# Mutants of a nanobody designed against ribosomal RNA small subunit methyltransferase E

The target is ribosomal RNA small subunit methyltransferase E from Actinomycetes.

Target sequence: MTAPVFVCSDLAGAAPGTTVVLDGPEGRHAVSVKRLRAGEDVVLTDGLGAGVHATVAAAEGKDRLVVTVTEVRDEPAPRPRLVVVQALPKGDRGELAVETMTETGVDAVVPWAAARCITQWKGERGVKALGKWRATAREAGKQSRRLRFPEVAELCTTRQVAALLAGAAFAAVLHEEGSLPLAGAPLPAEGDVVLVVGPEGGVAPEELAAFEAVGAKPYRLGPTVLRTSTAGTAAAAVLLARSGRWG

Starting nanobody (VHH), numbered sequentially along the chain: EVQLVESGGGLVQPGGSLRLSCAASGVTESDSAMGWFRQAPGKGREFVATHVLFNGRVRTNYADSVKGRFTISRDNAGNSVYLQMNSLRAEDTAVYYCLFLVLEYFLRPSGPYYWGQGTQVTVSS

Here is the predicted structure of the unmutated complex.
Amino acid sequence: MTAPVFVCSDLAGAAPGTTVVLDGPEGRHAVSVKRLRAGEDVVLTDGLGAGVHATVAAAEGKDRLVVTVTEVRDEPAPRPRLVVVQALPKGDRGELAVETMTETGVDAVVPWAAARCITQWKGERGVKALGKWRATAREAGKQSRRLRFPEVAELCTTRQVAALLAGAAFAAVLHEEGSLPLAGAPLPAEGDVVLVVGPEGGVAPEELAAFEAVGAKPYRLGPTVLRTSTAGTAAAAVLLARSGRWG
Amino acid sequence: EVQLVESGGGLVQPGGSLRLSCAASGVTESDSAMGWFRQAPGKGREFVATHVLFNGRVRTNYADSVKGRFTISRDNAGNSVYLQMNSLRAEDTAVYYCLFLVLEYFLRPSGPYYWGQGTQVTVSS
């Protein structure tokens, strides 16, 4: 059983033998919910690649965990970095997409307001929806024992997605009728690999034209049709295996 | 407001060459993609080639069907794009449309894509 992971934003100066205090909501979760005791192992991470393995020295009150660092880890930024542009799925399926992509190893998720999206993130509802995606990525990152959680960007328009694709080292649009198999795609050693996942109604012709204009190509993933909520995760698995990140 | 004027189309025999031009007006200096799509009778519009200027870097992109035969270039001011089409084949027959796409992150509320009126290329023996 691997040690549980907690988020600690301040790991500066951590070294074997030093003490770190976990407090606030994370400290309460560790002490009062998980009920950790002296001698148990934990991992603390800032979610940005810095991490420590530590042993609990004390649980104080209801919300303060004191740990002694046993090992310092640093998870460098991945090469290549895998970015999934996720058109807003129907209902609660967006959180499922974020959760499974996080567990698989995706490095960034970009919510996209595609023309054919039924779901719209407007006003206070939009702020709340983005917050749910970000919370999902953080929790899935902890549950999957990541030291570097995926970034969940602000909602992007099609033009903003095109700009992202223009800067990518490899850019693909997942499309059922794509002529190119993603499994055989030429992958870069460094930079961003950016994948676009369309809404249930598909990528509109003008959107595909904009993406092709900046170097993205339509790719098919496999012989079956995947839903918007699962396509990003399946594609990530293929690319992570191909890039060597999964060994 | 951006306007695009294409020129250079015409009738040519298989194996021949044509050079298409597209001049943009109303453009300010900015990151952008300029290039060409084509549409044959009864078919959808398909990507041909683009020249992308983004973050000080230039990239060119080509459809697989035209690689090695077509070359895209852009003038120093960035307002005109050219497509040199060599070794033309019957399947290259189409109306060729210029595309201009602004790649600005957050500043332009106007429409993101600008298309020309098209120029006919006919490859016939």
């Amino acid at each position: 059983m691997t040690a549980p992971v907690f988020v600690c934003s301040d790991l500066a100066g951590a070294a074997p033998g030093t003490t770190v205090v976990l407090d606030g909501p994370e400290g309460r979760h560790a002490v009062s919910v998980k009920r950790l005791r002296a001698g148990e192992d934990v991992v603390l991470t800032d979610g940005l690649g810095a991490g420590v393995h530590a042993t609990v020295a004390a649980a104080e009150g209801k919300d303060r965990l004191v740990v002694t660092v046993t090992e310092v880890r640093d998870e460098p930024a991945p090469r290549p970095r895998l970015v999934v542009v996720q058109a807003l799925p129907k209902g609660d399926r967006g959180e499922l997409a974020v959760e499974t992509m996080t567990e698989t190893g995706v490095d960034a998720v970009v919510p996209w307001a595609a023309a054919r999206c039924i779901t719209q993130w407007k006003g206070e509802r939009g702020v709340k929806a983005l917050g749910k995606w970000r919370a999902t990525a953080r929790e899935a990152g902890k549950q999957s024992r990541r030291l570097r959680f995926p970034e969940v960007a602000e909602l992007c328009t099609t033009r903003q997605v095109a700009a992202l694709l223009a800067g990518a080292a490899f850019a693909a649009v997942l499309h059922e009728e794509g002529s190119l198999p993603l499994a055989g795609a030429p992958l870069p050693a460094e930079g961003d690999v950016v994948l676009v996942v369309g809404p249930e109604g598909g990528v509109a012709p003008e959107e595909l034209a904009a993406f092709e204009a900046v170097g993205a190509k339509p790719y098919r993933l496999g012989p079956t049709v995947l839903r918007t909520s699962t396509a990003g995760t399946a594609a990530a698995a293929v690319l992570l295996a191909r890039s060597g990140r999964w060994g | 407001e951006v306007q695009l004027v294409e020129s250079g189309g015409g009738l040519v025999q298989p194996g021949g060459s044509l050079r298409l031009s597209c001049a943009a007006s109303g453009v300010t200096e900015s990151d952008s993609a300029m290039g060409w799509f084509r549409q044959a009778p009864g078919k959808g519009r398909e990507f041909v080639a683009t020249h992308v200027l983004f973050n000080g870097r230039v990239r060119t992109n080509y459809a697989d069907s035209v690689k090695g035969r077509f070359t895209i270039s852009r003038d120093n001011a960035g307002n005109s794009v050219y497509l040199q089409m060599n070794s033309l084949r019957a399947e290259d027959t189409a109306v060729y449309y210029c595309l201009f796409l602004v790649l600005e992150y957050f500043l332009r509320p106007s429409g993101p894509y600008y298309w020309g009126q098209g120029t006919q290329v006919t490859v016939s023996s």

All structures and binding outcomes described here are computed predictions, and none comes from a laboratory assay.

## 1. Mutant V52W

Val52, in the binder's CDR2, makes only light contact with target Ala166, Ala213 and Val214. The model suggests that V52W leaves affinity for the target far lower than before. The mutant has no reliable docked position, so no new contacts can be assigned. Valine sits where two target helices lie side by side, and the much larger indole ring probably cannot fit without pushing the partners apart. The starting design remains the current lead.

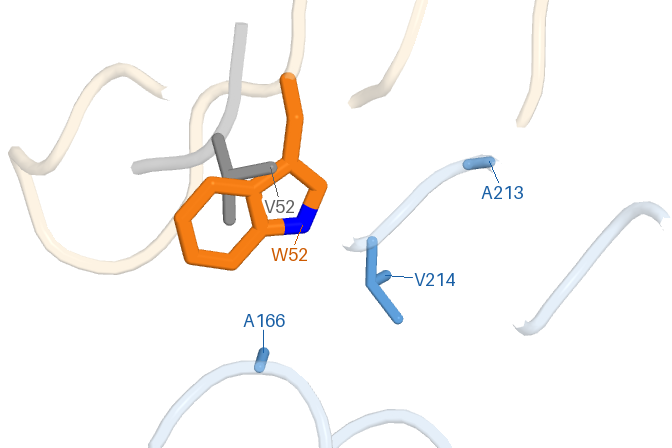
Close-up of V52W with target Ala166, Ala213 and Val214, showing the old side chain in gray, the new one in orange and target residues in blue. Only one of the repeated predictions is pictured each time, with dashes for its possible hydrogen bonds; the text goes by what most predictions agree on, which may be fewer bonds.

## 2. Mutant T50L, R108Y

Binder Thr50, in CDR2, rests against target Ala213 and hydrogen-bonds to its backbone, while Arg108 in CDR3 has no lasting contact with the target. With T50L and R108Y together, predicted binding suffers severely, and the model cannot place the binder with confidence. Leucine is larger than threonine and has no hydroxyl for hydrogen bonding, which makes T50L a plausible cause, although this mutant cannot separate it from R108Y. Neither mutation is kept.

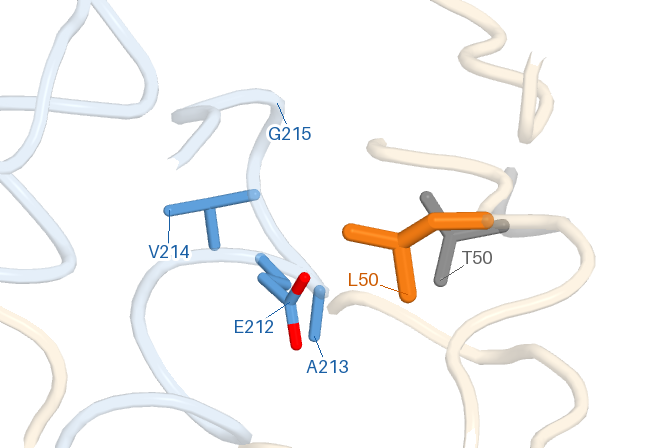
Close-up of T50L, with the mutant laid onto the earlier design's pose, beside target Glu212, Ala213, Val214 and Gly215.

## 3. Mutant T50Y

Here the binder's Thr50, the hydrogen-bond partner of target Ala213, is replaced on its own. Following T50Y, the modelled complex shows greatly impaired binding, again without a dependable pose. Tyrosine has a hydroxyl, but carries it at the far end of a ring. Taken with the leucine mutant, this suggests that the position needs a short side chain able to hydrogen-bond at close range. Thr50 stays.

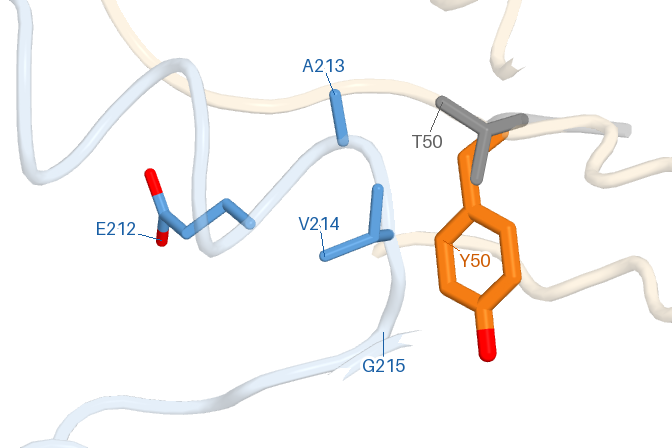
Close-up of T50Y with target Glu212, Ala213, Val214 and Gly215.

## 4. Mutant F106I

Phe106, in the binder's CDR3, grazes target Gln160. The model suggests that F106I leaves affinity lower than before. Isoleucine brushes target Arg159 instead, and this exchange of one marginal contact for another does not explain the decline. The current lead is unchanged.

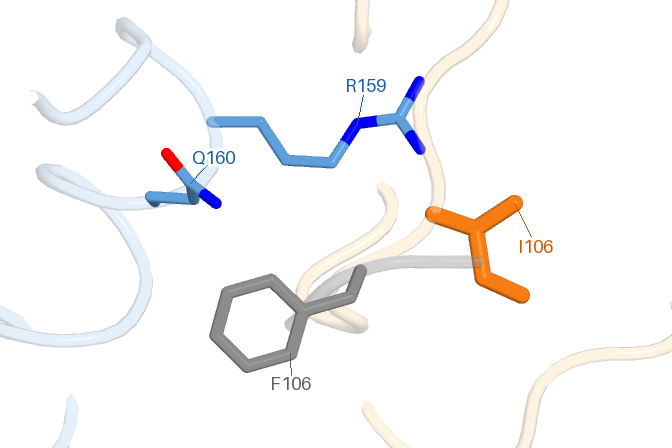
Close-up of F106I with target Arg159 and Gln160.

## 5. Mutant E104P

Binder Glu104, also in CDR3, lies in loose contact with target Arg159. Predicted binding suffers with E104P. The binder adopts a different pose, in which Pro104 sits against target Ala12, away from the original contact residues. Proline restricts the backbone and lacks an amide hydrogen, so it may disfavor the loop shape that suits the original site. The mutation is dropped.

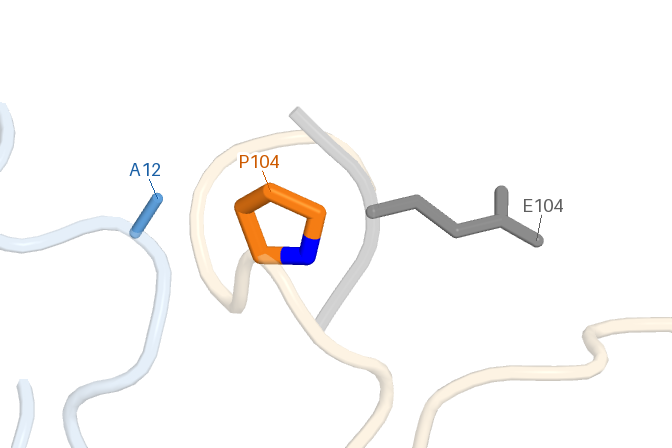
Close-up of E104P with target Ala12, with the old binder laid onto the new pose.

## 6. Mutant L103I

Leu103 in the binder's CDR3 lies against target Ala162 and Val214, bridging the two helices. Following L103I, the complex shows impaired binding in the prediction. Isoleucine still reaches Val214 but trades Ala162 for Ala163 and Ala166. The two side chains are equal in size and similarly hydrophobic, so shape is the likely difference: branching next to the backbone may suit this nonpolar patch less well. Leu103 is retained.

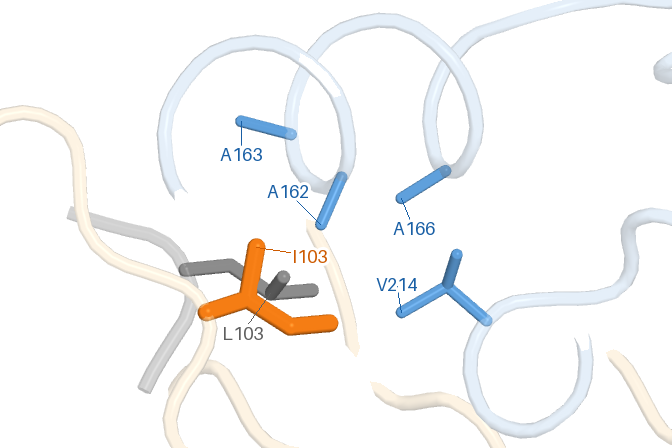
Close-up of L103I with target Ala162, Ala163, Ala166 and Val214.

## 7. Mutant G111K

Binder Gly111, in CDR3, only just reaches target Arg159. The model suggests that G111K leaves affinity higher than before. Lys111 forms no persistent contact with the target, so the contacts do not account for the gain. Replacing a flexible glycine may steady the loop, though this is only an inference. G111K is carried forward in the new current lead.

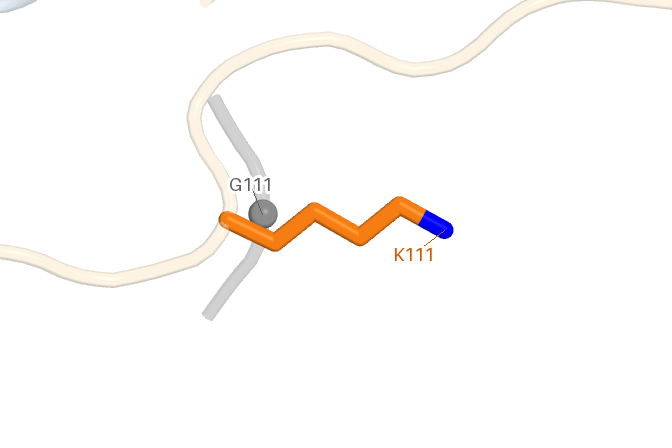
Close-up of G111K, with no target residue near enough to be drawn.

## 8. Mutant L103T, L107I

Both mutations fall in the binder's CDR3, where Leu103 meets target Ala162 and Val214 and Leu107 lightly touches Arg159. For L103T with L107I, computed binding suffers heavily, and no well-defined complex emerges. Threonine is shorter and more polar than leucine, and it shares the branching of the isoleucine tried at position 103. A poorer fit to the nonpolar patch is therefore plausible, but L107I may also contribute. Both are discarded.

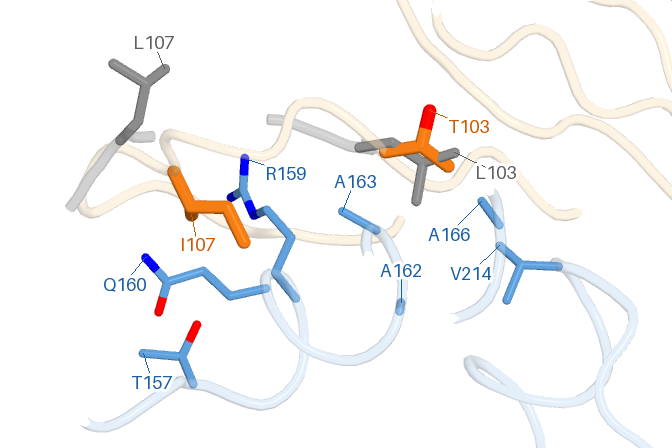
Close-up of L103T and L107I with target Thr157, Arg159, Gln160, Ala162, Ala163, Ala166 and Val214.

## 9. Mutant F54G

The ring of binder Phe54, in CDR2, covers target Ala163, Ala166 and Gly167 at the end of a helix. Following F54G, the predicted complex shows sharply impaired binding, and the binder's placement becomes uncertain. These small target residues offer a flat surface well suited to an aromatic ring. Glycine probably leaves that surface uncovered and may also loosen CDR2. The current lead keeps Phe54.

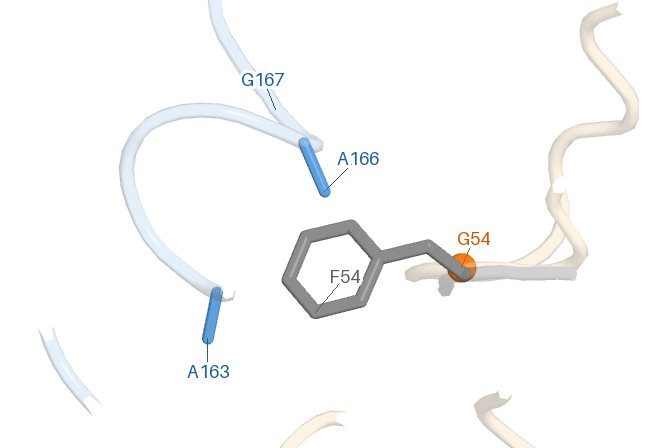
Close-up of F54G with target Ala163, Ala166 and Gly167.

## 10. Mutant A33L

Ala33, in the binder's CDR1, is in slight contact with target Ala213 and Val214. The model suggests that A33L leaves affinity much lower than before, and it finds no trustworthy binding arrangement. The target helix probably passes too close to admit more than a small side chain. As at position 52, a light contact need not mean spare room. A33L is not adopted.

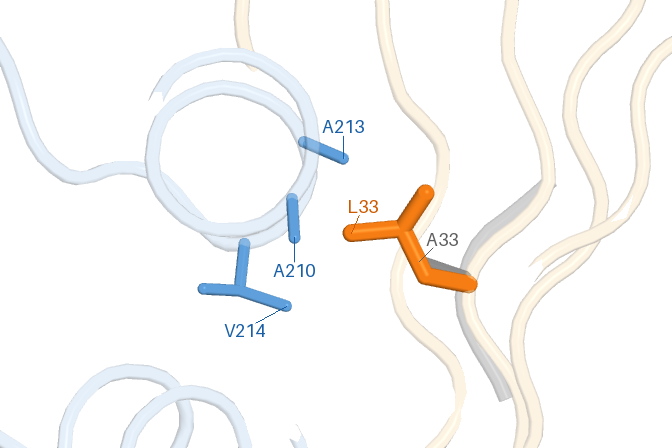
Close-up of A33L, with the mutant laid onto the earlier design's pose, beside target Ala210, Ala213 and Val214.

## 11. Mutant L99W, P109K

In the binder's CDR3, Leu99 skims target Ala209 and Ala213, whereas Pro109 has no stable contact. With L99W and P109K combined, predicted binding suffers greatly, and the docking is too uncertain to interpret. Tryptophan may crowd the alanine-rich helix face, and losing proline may alter the loop. The two effects cannot be told apart, and the current lead stands.

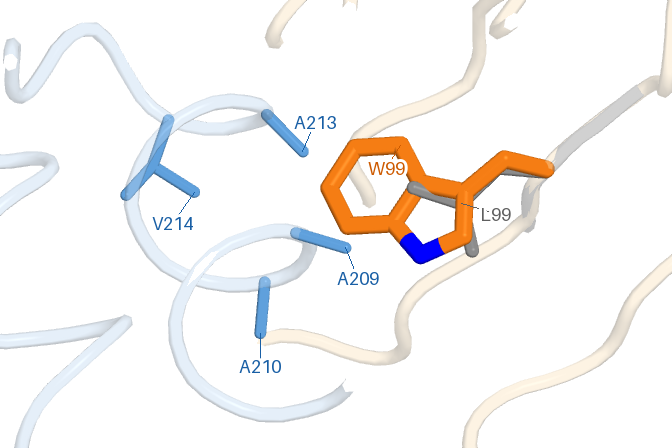
Close-up of L99W, with the mutant laid onto the earlier design's pose, beside target Ala209, Ala210, Ala213 and Val214.

## 12. Mutant L103G

This mutation removes the side chain that binder Leu103 sets against target Ala162 and Val214. Following L103G, the modelled complex shows severely impaired binding, with no settled pose. Glycine cannot fill the space between the helices and makes the loop more flexible. Together with the isoleucine and threonine mutants, this suggests that both the nonpolar bulk and the shape of leucine matter. Leu103 remains.

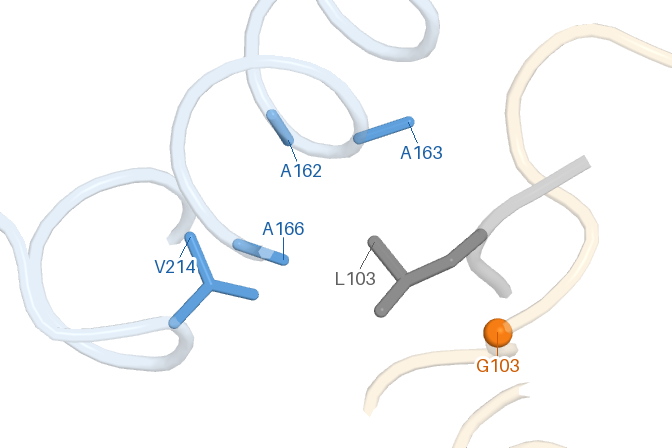
Close-up of L103G with target Ala162, Ala163, Ala166 and Val214.

## 13. Mutant Y105T

Binder Tyr105, in CDR3, leans against target Gln160. The model suggests that Y105T leaves affinity higher than before. Threonine itself makes only faint contact with target Arg159 and Ala163, but its neighbors gain: binder Val102 now presses against Arg159, and the backbone of Glu104 hydrogen-bonds to the same arginine. The smaller side chain may let the loop settle closer to the helix. Y105T joins G111K in the current lead.

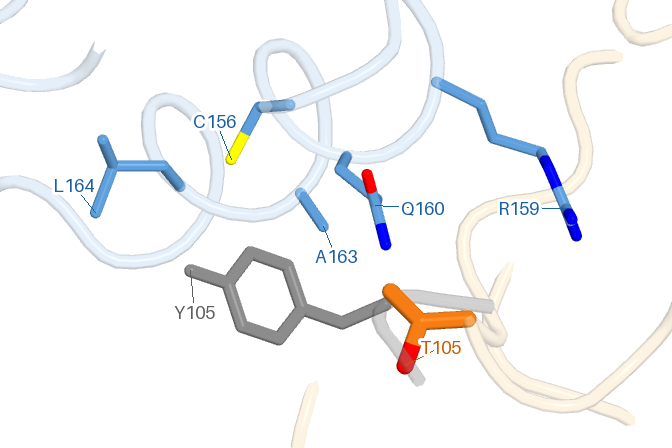
Close-up of Y105T with target Cys156, Arg159, Gln160, Ala163 and Leu164.

## 14. Mutant A33G

This mutation deletes the methyl group with which binder Ala33 grazes target Ala213 and Val214. Computed binding suffers with A33G. Glycine keeps no regular contact with the target. Elsewhere, binder Asn61 gains a hydrogen bond to the backbone of target Ala213, while Leu103 loses a contact it makes with target Ala163 in the current lead. Since leucine also fares poorly at position 33, alanine appears to match a small gap that glycine leaves empty. Ala33 is kept.

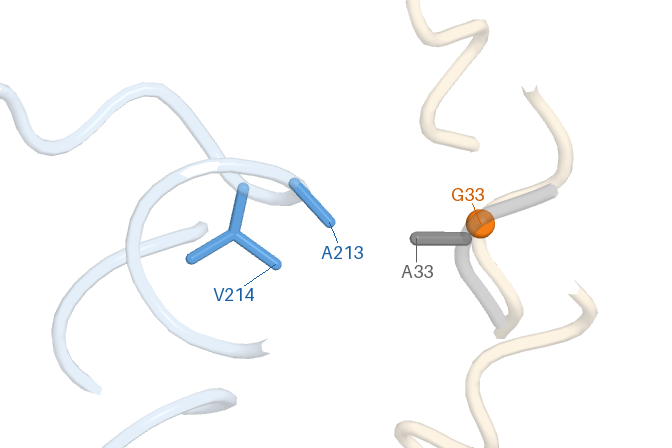
Close-up of A33G with target Ala213 and Val214.

## 15. Mutant E104D, F106S

In the current lead, binder Glu104 hydrogen-bonds through its backbone to target Arg159, and Phe106 no longer has a consistent contact. Following E104D and F106S, the complex shows improved binding in the prediction. Asp104 preserves the backbone bond, and Ser106 stays clear of the target. Binder Val102 exchanges its packing against Arg159 for a backbone hydrogen bond to it, and Pro109 comes to rest against that arginine.

The gain may reflect a loop that fits better around Arg159, perhaps helped by removing an exposed hydrophobic ring. Neither mutation is tested alone, so neither can take the credit. Both are carried forward.

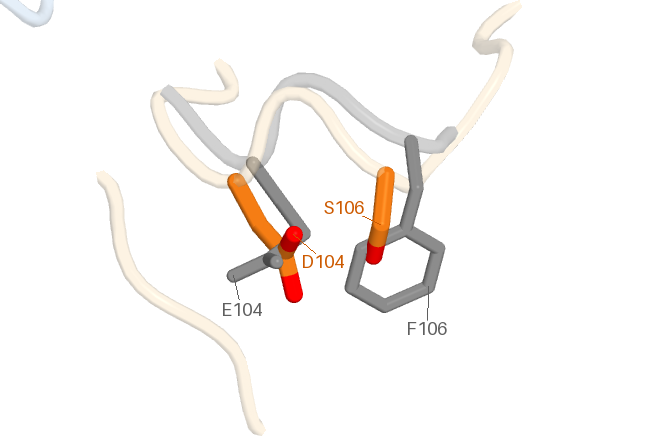
Close-up of E104D and F106S, with no target residue near enough to be drawn.

## The final design

The best design overall carries E104D, Y105T, F106S and G111K, all in CDR3. It is predicted to bind far better than the starting nanobody, and its modelled interface is confident.

Final sequence: EVQLVESGGGLVQPGGSLRLSCAASGVTESDSAMGWFRQAPGKGREFVATHVLFNGRVRTNYADSVKGRFTISRDNAGNSVYLQMNSLRAEDTAVYYCLFLVLDTSLRPSKPYYWGQGTQVTVSS

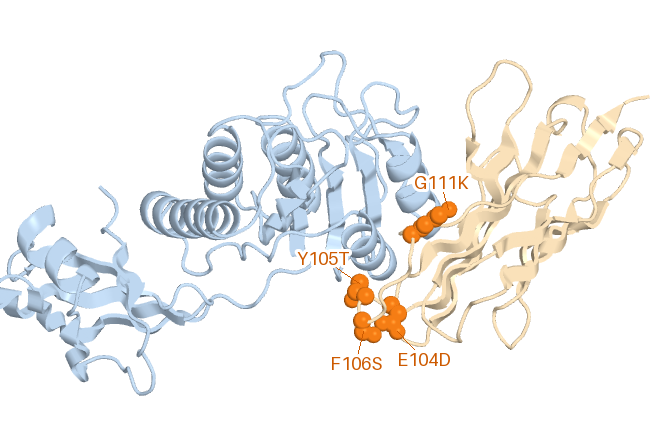
The whole final complex, with the target in pale blue, the binder in pale orange and the side chains that differ from the start as orange spheres.

## What the predictions favor against this target

The site consists mainly of two alanine-rich target helices, spanning Arg159 to Gly167 and Glu206 to Val214. The predictions favor an aromatic ring at binder position 54 over target Ala163, Ala166 and Gly167, and leucine at 103 against Ala162, Ala163 and Val214. Near target Ala213 they favor compact residues: alanine at 33, valine at 52 and a hydrogen-bonding threonine at 50.

Other binder residues support the modelled interface but are untested by mutation. Phe37, Phe47, Leu101, Tyr113 and Trp115 lie along the second helix, with Trp115 hydrogen-bonding to target Glu206. Arg59 hydrogen-bonds to the backbone of target Ala166 and Ala168.

Target Arg159 is the focus of CDR3. In the final design it hydrogen-bonds to the backbone of binder Val102, Asp104 and Leu107 and is flanked by Pro109 and Pro112. The predictions favor threonine at 105, beside target Gln160, along with lysine at 111 and the pairing of Asp104 with Ser106. These appear to act mostly through the shape of the loop.

The predictions argue against bulky side chains at binder positions 33, 50 and 52, glycine at 33, 54 or 103, isoleucine at 103 or 106, and proline at 104. Overall, they favor preserving the close fit against the helices while refining the CDR3 loop around target Arg159.